Substitutions in an antibody Fv against a Letm1 RBD domain-containing protein

The target sequence, from Strongyloidea and possibly a single domain of the protein: MLRCKAMRQLDKIMESNLKSLNERQLQFHLYIRRIKVQADASEDELRQALKEWIGFTSHLDDMAYLCAPIFFNEKRQQN

The starting Fv: VH: EVQLQQSGAELVRPGALVKLSCKASGFTFKFYVMHWVKQRPEQGLEWIGWIFPVIGMEIYDPRFRGKASITADTSSNTAYLQLSSLTSEDAAVYYCATPEEPVNDELAYWGQGTTLTVSA VL: DIQMTQSPSSLFASLGGKVTITCKASQDISNYVAWFQHKPGKGPRLLIHYTSKLQPGIPSRFSGSGSGRDYSFSISNLEPEDIATYYCLQDYSGYTFGGGTKLEIK

Computed backbone of the complex, before any changes:
């Protein structure tokens, strides 16, 4: 539960800085959230994945948030 | 200015446990990854793992699982490397390292190193 | 896991000269290579990241290049202060240092 609140705090920080993050920071933000991306994803694709993550998770309660990576990755795989 | 101040040299016996420290200043500690790296003269550098204090996430090289435990205390801006069941293979210089930017995993700034000696 | 094979293990060079050190990865690492300088009694110093990007304050006589599995690091106009051991690091997947190259200057 503490990790959930900390990660949601990081989501807010990431959202406020999303345009200025470099590729390594984008990759790290995706990694710690267990968000899968293609090996050859461009910087813009990495940034878009994180933007979609914010939209996907912004209204979830903490319990639903803990499961979010699984459902988020499944949704993106079908696209 | 980013500074990483490591604890002093340690002399320990085989089978013992030791806890090395790395005190950080000049940045917001909890938002920076802290790496630990082992250096033996003939073996070069070996990455041990990192901790990301804000979320308490720890990642280890498989060779160090069961040997190393990385922790952090955000109230004192200090990261720790604990080594257990010490053998002569653990005698080395240990470094901490941190990125230049927050929420990153670069090994940009390094501490001065802590020498660990293991003697019978 | 990714292995890094660094060559050569040691070098002798002349002041003002140029040296080149190579690292070969066991797989494509997409330019995620860093280069470090290490002198006895000090922590390593990051020189270059992402193949060719110099860290702030690092002289331009240090350079890096490569792609895929094959990466190179060069020092031109060698100075006495360049006596050190040099390491590559892959940080594409996990973190793996090369075996190191000990540089001595005559």
């Amino acid at each position: 539960m503490l990790r959930c609140k900390a990660m949601r705090q990081l989501d807010k920080i990431m959202e406020s800085n999303l345009k200025s993050l470099n590729e390594r920071q984008l990759q790290f933000h995706l990694y710690i959230r267990r968000i899968k991306v293609q090996a050859d994803a461009s910087e813009d694709e990495l940034r878009q994945a994180l933007k979609e993550w914010i939209g996907f998770t912004s209204h979830l309660d903490d319990m639903a948030y803990l499961c979010a990576p699984i459902f988020f990755n499944e949704k993106r795989q079908q696209n | 200015e980013v500074q990483l101040q490591q604890s002093g040299a340690e002399l320990v016996r085989p089978g013992a446990l030791v806890k090395l420290s790395c005190k950080a200043s000049g940045f917001t500690f909890k938002f920076y990854v802290m790496h630990w790296v082992k250096q033996r003269p003939e073996q070069g550098l070996e990455w041990i793992g990192w901790i990301f204090p804000v979320i308490g996430m720890e990642i280890y090289d498989p060779r160090f699982r069961g040997k190393a435990s990385i922790t952090a205390d955000t109230s004192s801006n200090t990261a720790y490397l604990q080594l257990s069941s010490l053998t002569s293979e653990d005698a080395a210089v240990y470094y901490c390292a941190t990125p230049e930017e927050p929420v990153n995993d670069e090994l940009a700034y390094w501490g001065q190193g802590t020498t660990l000696t293991v003697s019978a | 896991d990714i292995q890094m094979t660094q060559s050569p293990s040691s070098l002798f060079a002349s002041l003002g000269g140029k040296v080149t050190i190579t690292c070969k990865a066991s797989q494509d690492i997409s330019n995620y290579v860093a280069w470090f300088q290490h002198k006895p009694g000090k922590g390593p110093r990051l020189l270059i990241h992402y193949t060719s990007k110099l860290q702030p304050g690092i002289p331009s006589r240090f350079s890096g290049s490569g792609s895929g599995r094959d990466y190179s690091f060069s020092i031109s106009n060698l100075e006495p202060e360049d006596i050190a051991t040099y390491y590559c690091l892959q940080d594409y997947s996990g973190y793996t240092f090369g075996g190191g190259t000990k540089l001595e200057i005559k």

The site was mostly helical. Target A6, M7, L10, I13, F28, Y31 and I32 offered hydrophobic surface to heavy-chain CDR-H1 and CDR-H2, while CDR-H3 and the light chain met the more polar region around target R24, Q25 and H29. Numbering runs sequentially along each chain. All structures and outcomes here were computed, and no affinity was measured. Each variant was compared with the parent, meaning the best design up to that point.

1. With heavy-chain M57L and V103S plus light-chain Y32Q, computed binding went down sharply. In the parent, heavy-chain M57 lay against target I32, heavy-chain V103 against target F28 and H29, and light-chain Y32 hydrogen-bonded to target Q27. The variant could not be placed reliably, so its contacts were unknown.

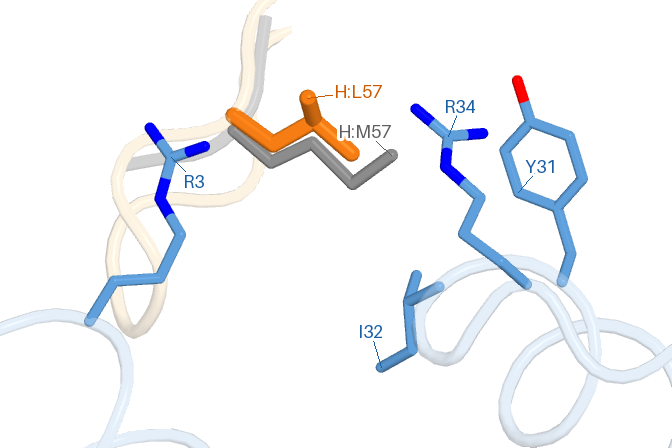
Heavy-chain M57L overlaid on the parent's pose near target R3, Y31, I32 and R34, with the old side chain gray, the new one orange and target residues blue. Each close-up shows one of several predicted models, with close polar atoms joined by dashes; the text counts only contacts that most of the models share.

2. Pairing heavy-chain V103S with E106N sent computed binding far down. Serine reduced the greasy surface facing target F28 and H29, while asparagine removed a charge that had no steady target partner. No dependable pose emerged to show which mattered.

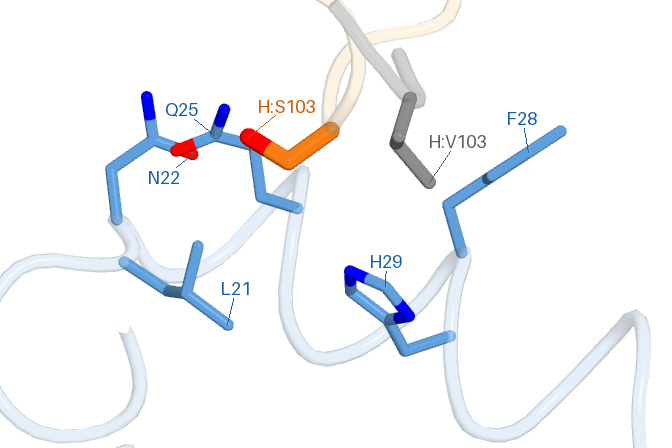
Heavy-chain V103S overlaid on the parent's pose near target L21, N22, Q25, F28 and H29.

3. Heavy-chain E101L with light-chain Y32N and Y95L also brought computed binding down steeply. Heavy-chain E101 had grazed target N22 and Q25, and light-chain Y95 had grazed target R24. Leucine may have suited these polar neighbours poorly, and asparagine at light-chain 32 may have been too short to reach target Q27, but the pose was uncertain.

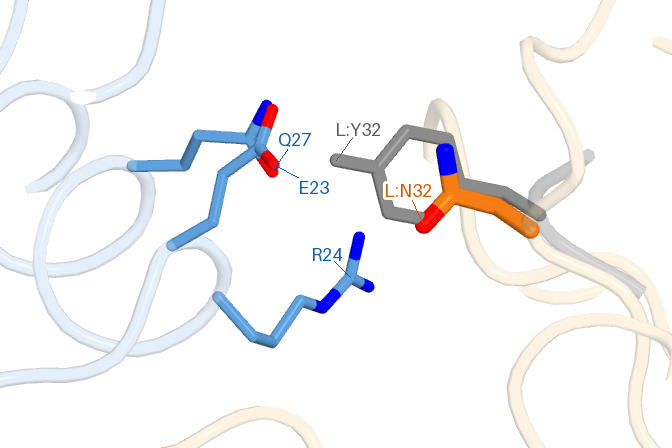
Light-chain Y32N overlaid on the parent's pose near target E23, R24 and Q27.

4. Computed binding went far down with heavy-chain M57L and V103S, again without a trustworthy pose. This was variant 1 with light-chain Y32 retained, so the heavy-chain pair, facing target I32, F28 and H29, was enough to cause a large drop.

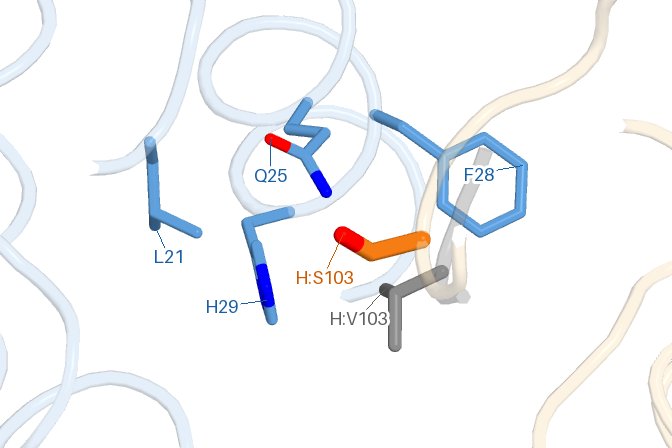
Heavy-chain V103S overlaid on the parent's pose near target L21, Q25, F28 and H29.

5. Heavy-chain K30N and F31L, together with light-chain Y95V, drove computed binding well down. Heavy-chain K30 and light-chain Y95 had only brushed target Q9 and R24, respectively, whereas heavy-chain F31 rested on target L10 and I13. Leucine might have covered that patch less fully than the ring, though no reliable pose confirmed it.

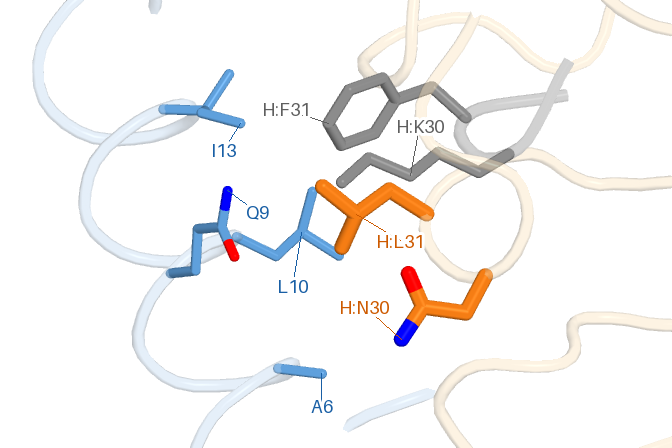
Heavy-chain F31L and K30N with target A6, Q9, L10 and I13.

6. The conservative pair heavy-chain V33L and I59V took computed binding down by a wide margin. Heavy-chain V33 had sat against target F28, and heavy-chain I59 at the fringe of target Y31. An extra carbon could have crowded target F28, but the variant's placement was too uncertain to tell.

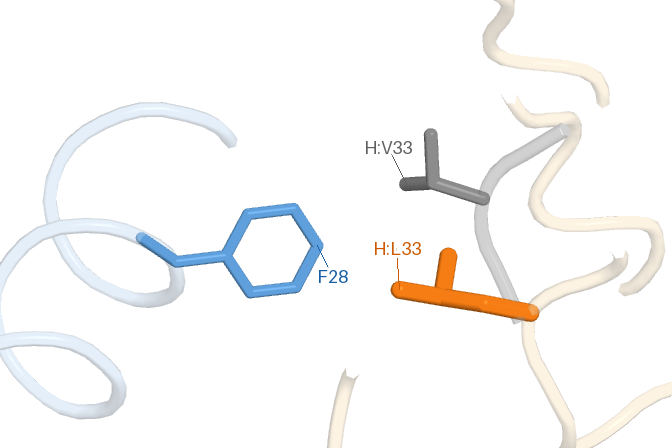
Heavy-chain V33L with target F28.

7. For heavy-chain N104Q with light-chain Y32I, computed binding went down heavily. Heavy-chain N104 had lightly touched target N22, R24, Q25 and F28. Glutamine lengthened that side chain, while isoleucine could not supply the light-chain hydrogen bond to target Q27. The resulting pose was unreliable.

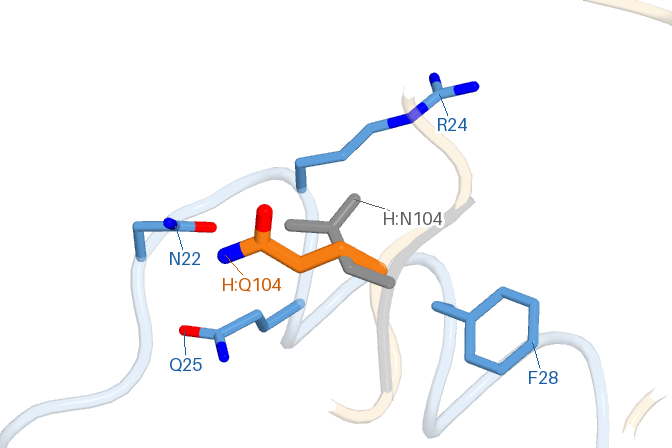
Heavy-chain N104Q overlaid on the parent's pose near target N22, R24, Q25 and F28.

8. Heavy-chain V54I and D105Y pushed computed binding far down. Heavy-chain V54 had contacted target L10, while heavy-chain D105 formed a salt bridge with target R24 and leaned on target F28. Both replacements were larger, so crowding was plausible, although no convincing pose was found.

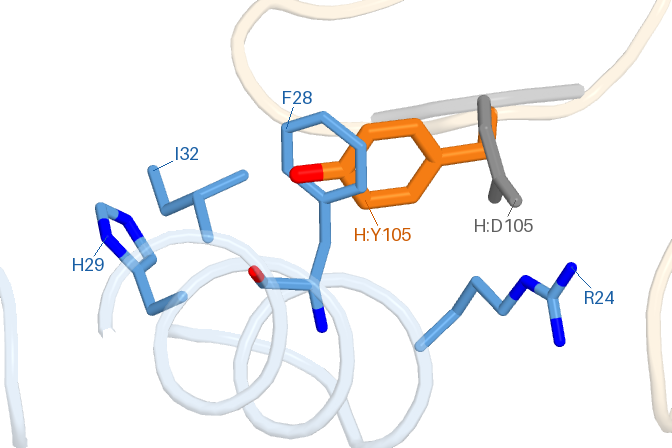
Heavy-chain D105Y overlaid on the parent's pose near target R24, F28, H29 and I32.

9. Computed binding went down steeply with heavy-chain V103W and light-chain D91Y. Light-chain D91 had held target R24 through a salt bridge and a backbone hydrogen bond. Tyrosine removed that charge, and tryptophan added considerable bulk beside target F28 and H29. The variant had no settled placement.

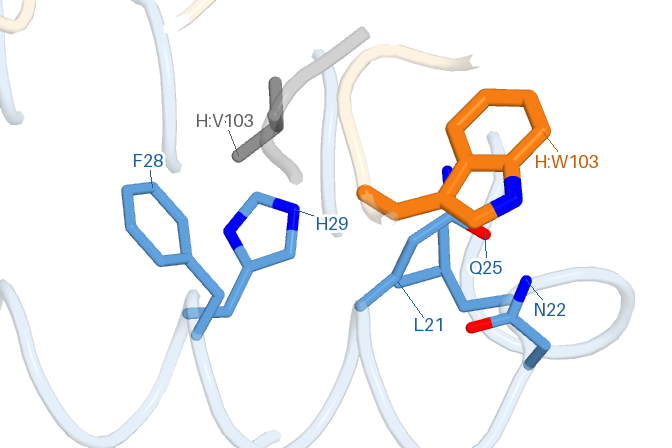
Heavy-chain V103W overlaid on the parent's pose near target L21, N22, Q25, F28 and H29.

10. Combining heavy-chain I59V with light-chain D91Y likewise sent computed binding far down, with no reliable pose. Since heavy-chain I59 only skimmed target Y31, a poor fit of tyrosine beside target R24 seemed the likelier cause. However, each substitution had appeared in another large drop, and neither was tested alone.

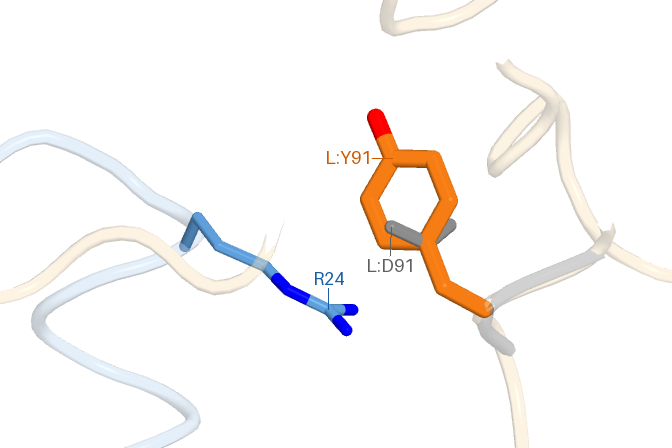
Light-chain D91Y overlaid on the parent's pose near target R24.

11. With heavy-chain V103S and N104T, computed binding went up sharply, and this variant became the parent. Heavy-chain S103 kept valine's contacts with target F28 and H29 and added a hydrogen bond to H29. Heavy-chain T104 settled against target R24 and Q25, which asparagine had only grazed, and heavy-chain E106 gained a salt bridge to R24. Heavy-chain F52 lost target L10, and light-chain D91 lost its backbone bond to target R24. Because V103S had accompanied earlier drops, threonine or the combination probably made the difference, perhaps by reshaping CDR-H3.

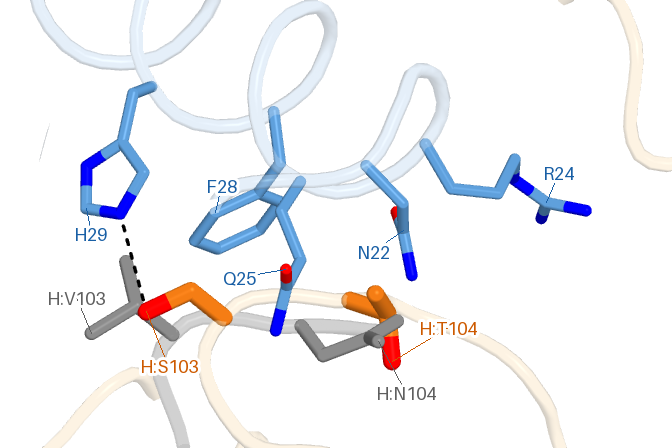
Heavy-chain V103S and N104T with target N22, R24, Q25, F28 and H29.

12. Heavy-chain V54M and S103Q took computed binding far down from the new parent. Locally, little looked amiss: methionine contacted target L10 more fully, and glutamine kept serine's contacts, including the hydrogen bond to target H29. Heavy-chain W50 even gained target I32, and light-chain Y32 came to rest on target Q27. But heavy-chain F31 lost target L10 and I13, and heavy-chain I55 lost target I32, suggesting that the longer side chains had disturbed the hydrophobic fit.

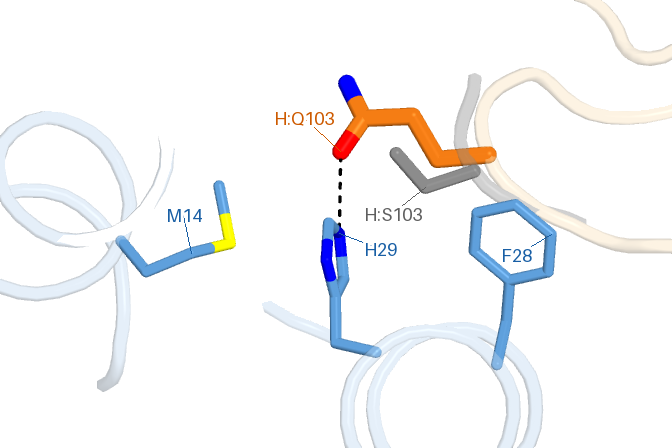
Heavy-chain S103Q with target M14, F28 and H29.

13. Computed binding went up with heavy-chain F52Y and S103G plus light-chain D91L, and all three were carried forward. Heavy-chain Y52 kept the aromatic contacts with target F28 and I32, while heavy-chain G103 gave up the hydrogen bond to target H29. Light-chain L91 traded the salt bridge with target R24 for nonpolar contact and a backbone hydrogen bond, and heavy-chain E106 lost its hold on R24 too. The contacts did not readily explain the gain, though glycine may have eased the loop's conformation.

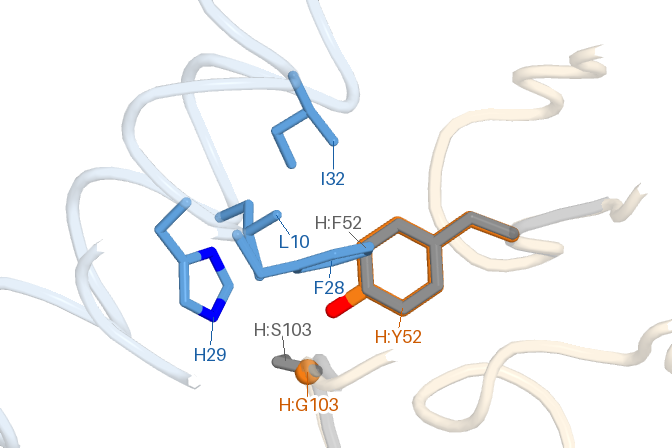
Heavy-chain F52Y and S103G with target L10, F28, H29 and I32.

14. Adding heavy-chain D105T and light-chain Y32Q moved computed binding up, giving a new parent. Heavy-chain T105 lay against target F28 instead of pairing with target R24, and heavy-chain E106 took over the salt bridge. Light-chain Q32 made no steady contact, whereas tyrosine had hydrogen-bonded to target E23 and Q27 and rested on R24. Light-chain L91 also lost its backbone bond. Threonine's methyl group may have suited target F28 better than a carboxylate did, but the substitutions were not separated.

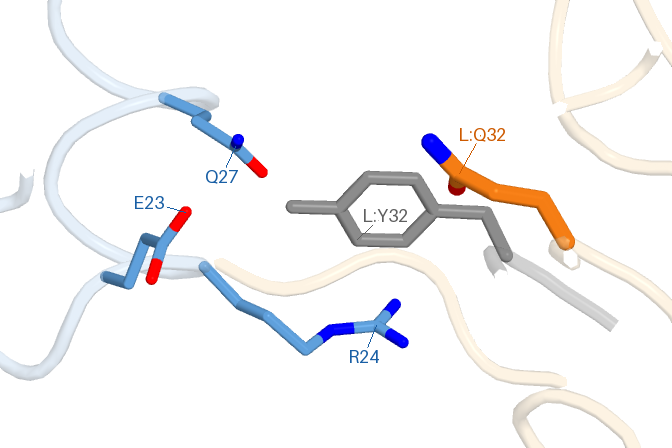
Light-chain Y32Q with target E23, R24 and Q27.

15. Heavy-chain W50M and I55W brought computed binding down sharply, so the parent stayed. Heavy-chain W50 had covered target F28 and Y31, and heavy-chain I55 had nestled among target A6, M7 and I32. Removing a broad ring from one spot and forcing one into the other may have spoiled the fit, but the pose was unresolved.

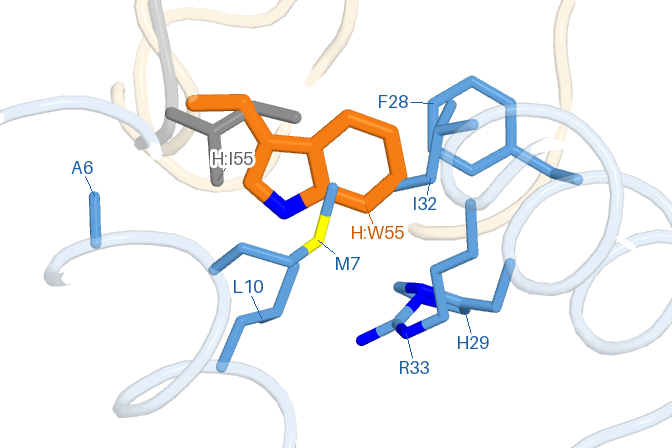
Heavy-chain I55W overlaid on the parent's pose near target A6, M7, L10, F28, H29, I32 and R33.

Variant 14 was the best overall, with a confidently modelled interface and computed binding far above the start. It carried heavy-chain F52Y, V103G, N104T and D105T and light-chain Y32Q and D91L.

Its sequence: VH: EVQLQQSGAELVRPGALVKLSCKASGFTFKFYVMHWVKQRPEQGLEWIGWIYPVIGMEIYDPRFRGKASITADTSSNTAYLQLSSLTSEDAAVYYCATPEEPGTTELAYWGQGTTLTVSA VL: DIQMTQSPSSLFASLGGKVTITCKASQDISNQVAWFQHKPGKGPRLLIHYTSKLQPGIPSRFSGSGSGRDYSFSISNLEPEDIATYYCLQLYSGYTFGGGTKLEIK

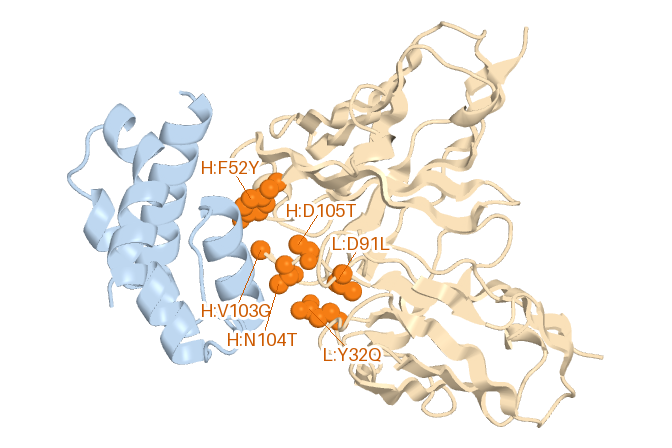
The final complex, with the target pale blue, the binder pale orange and side chains differing from the start as orange spheres.

For this target, the predictions favored an interface carried by the heavy chain. On the hydrophobic face, that meant aromatics at heavy-chain 31 (target L10 and I13), 50 (target F28 and Y31) and 52 (target L10, F28 and I32), surrounded by aliphatic heavy-chain V33, V54, I55 and M57. In CDR-H3, they favored glycine or serine at 103 alongside threonine at 104, against target R24 and Q25, and threonine at 105, against target F28. Polar anchors came from heavy-chain E101 to target N22, the heavy-chain P102 backbone to target Q25, and heavy-chain E106 to target R24. The starting light-chain hydrogen bonds and salt bridge were dispensable in this final combination.

The predictions argued against enlarging heavy-chain 33, 54, 55 or 103 to 105, removing the rings at heavy-chain 31 or 50, and placing tyrosine at light-chain 91. Every variant carried several substitutions, so these preferences applied most safely to the combinations tried.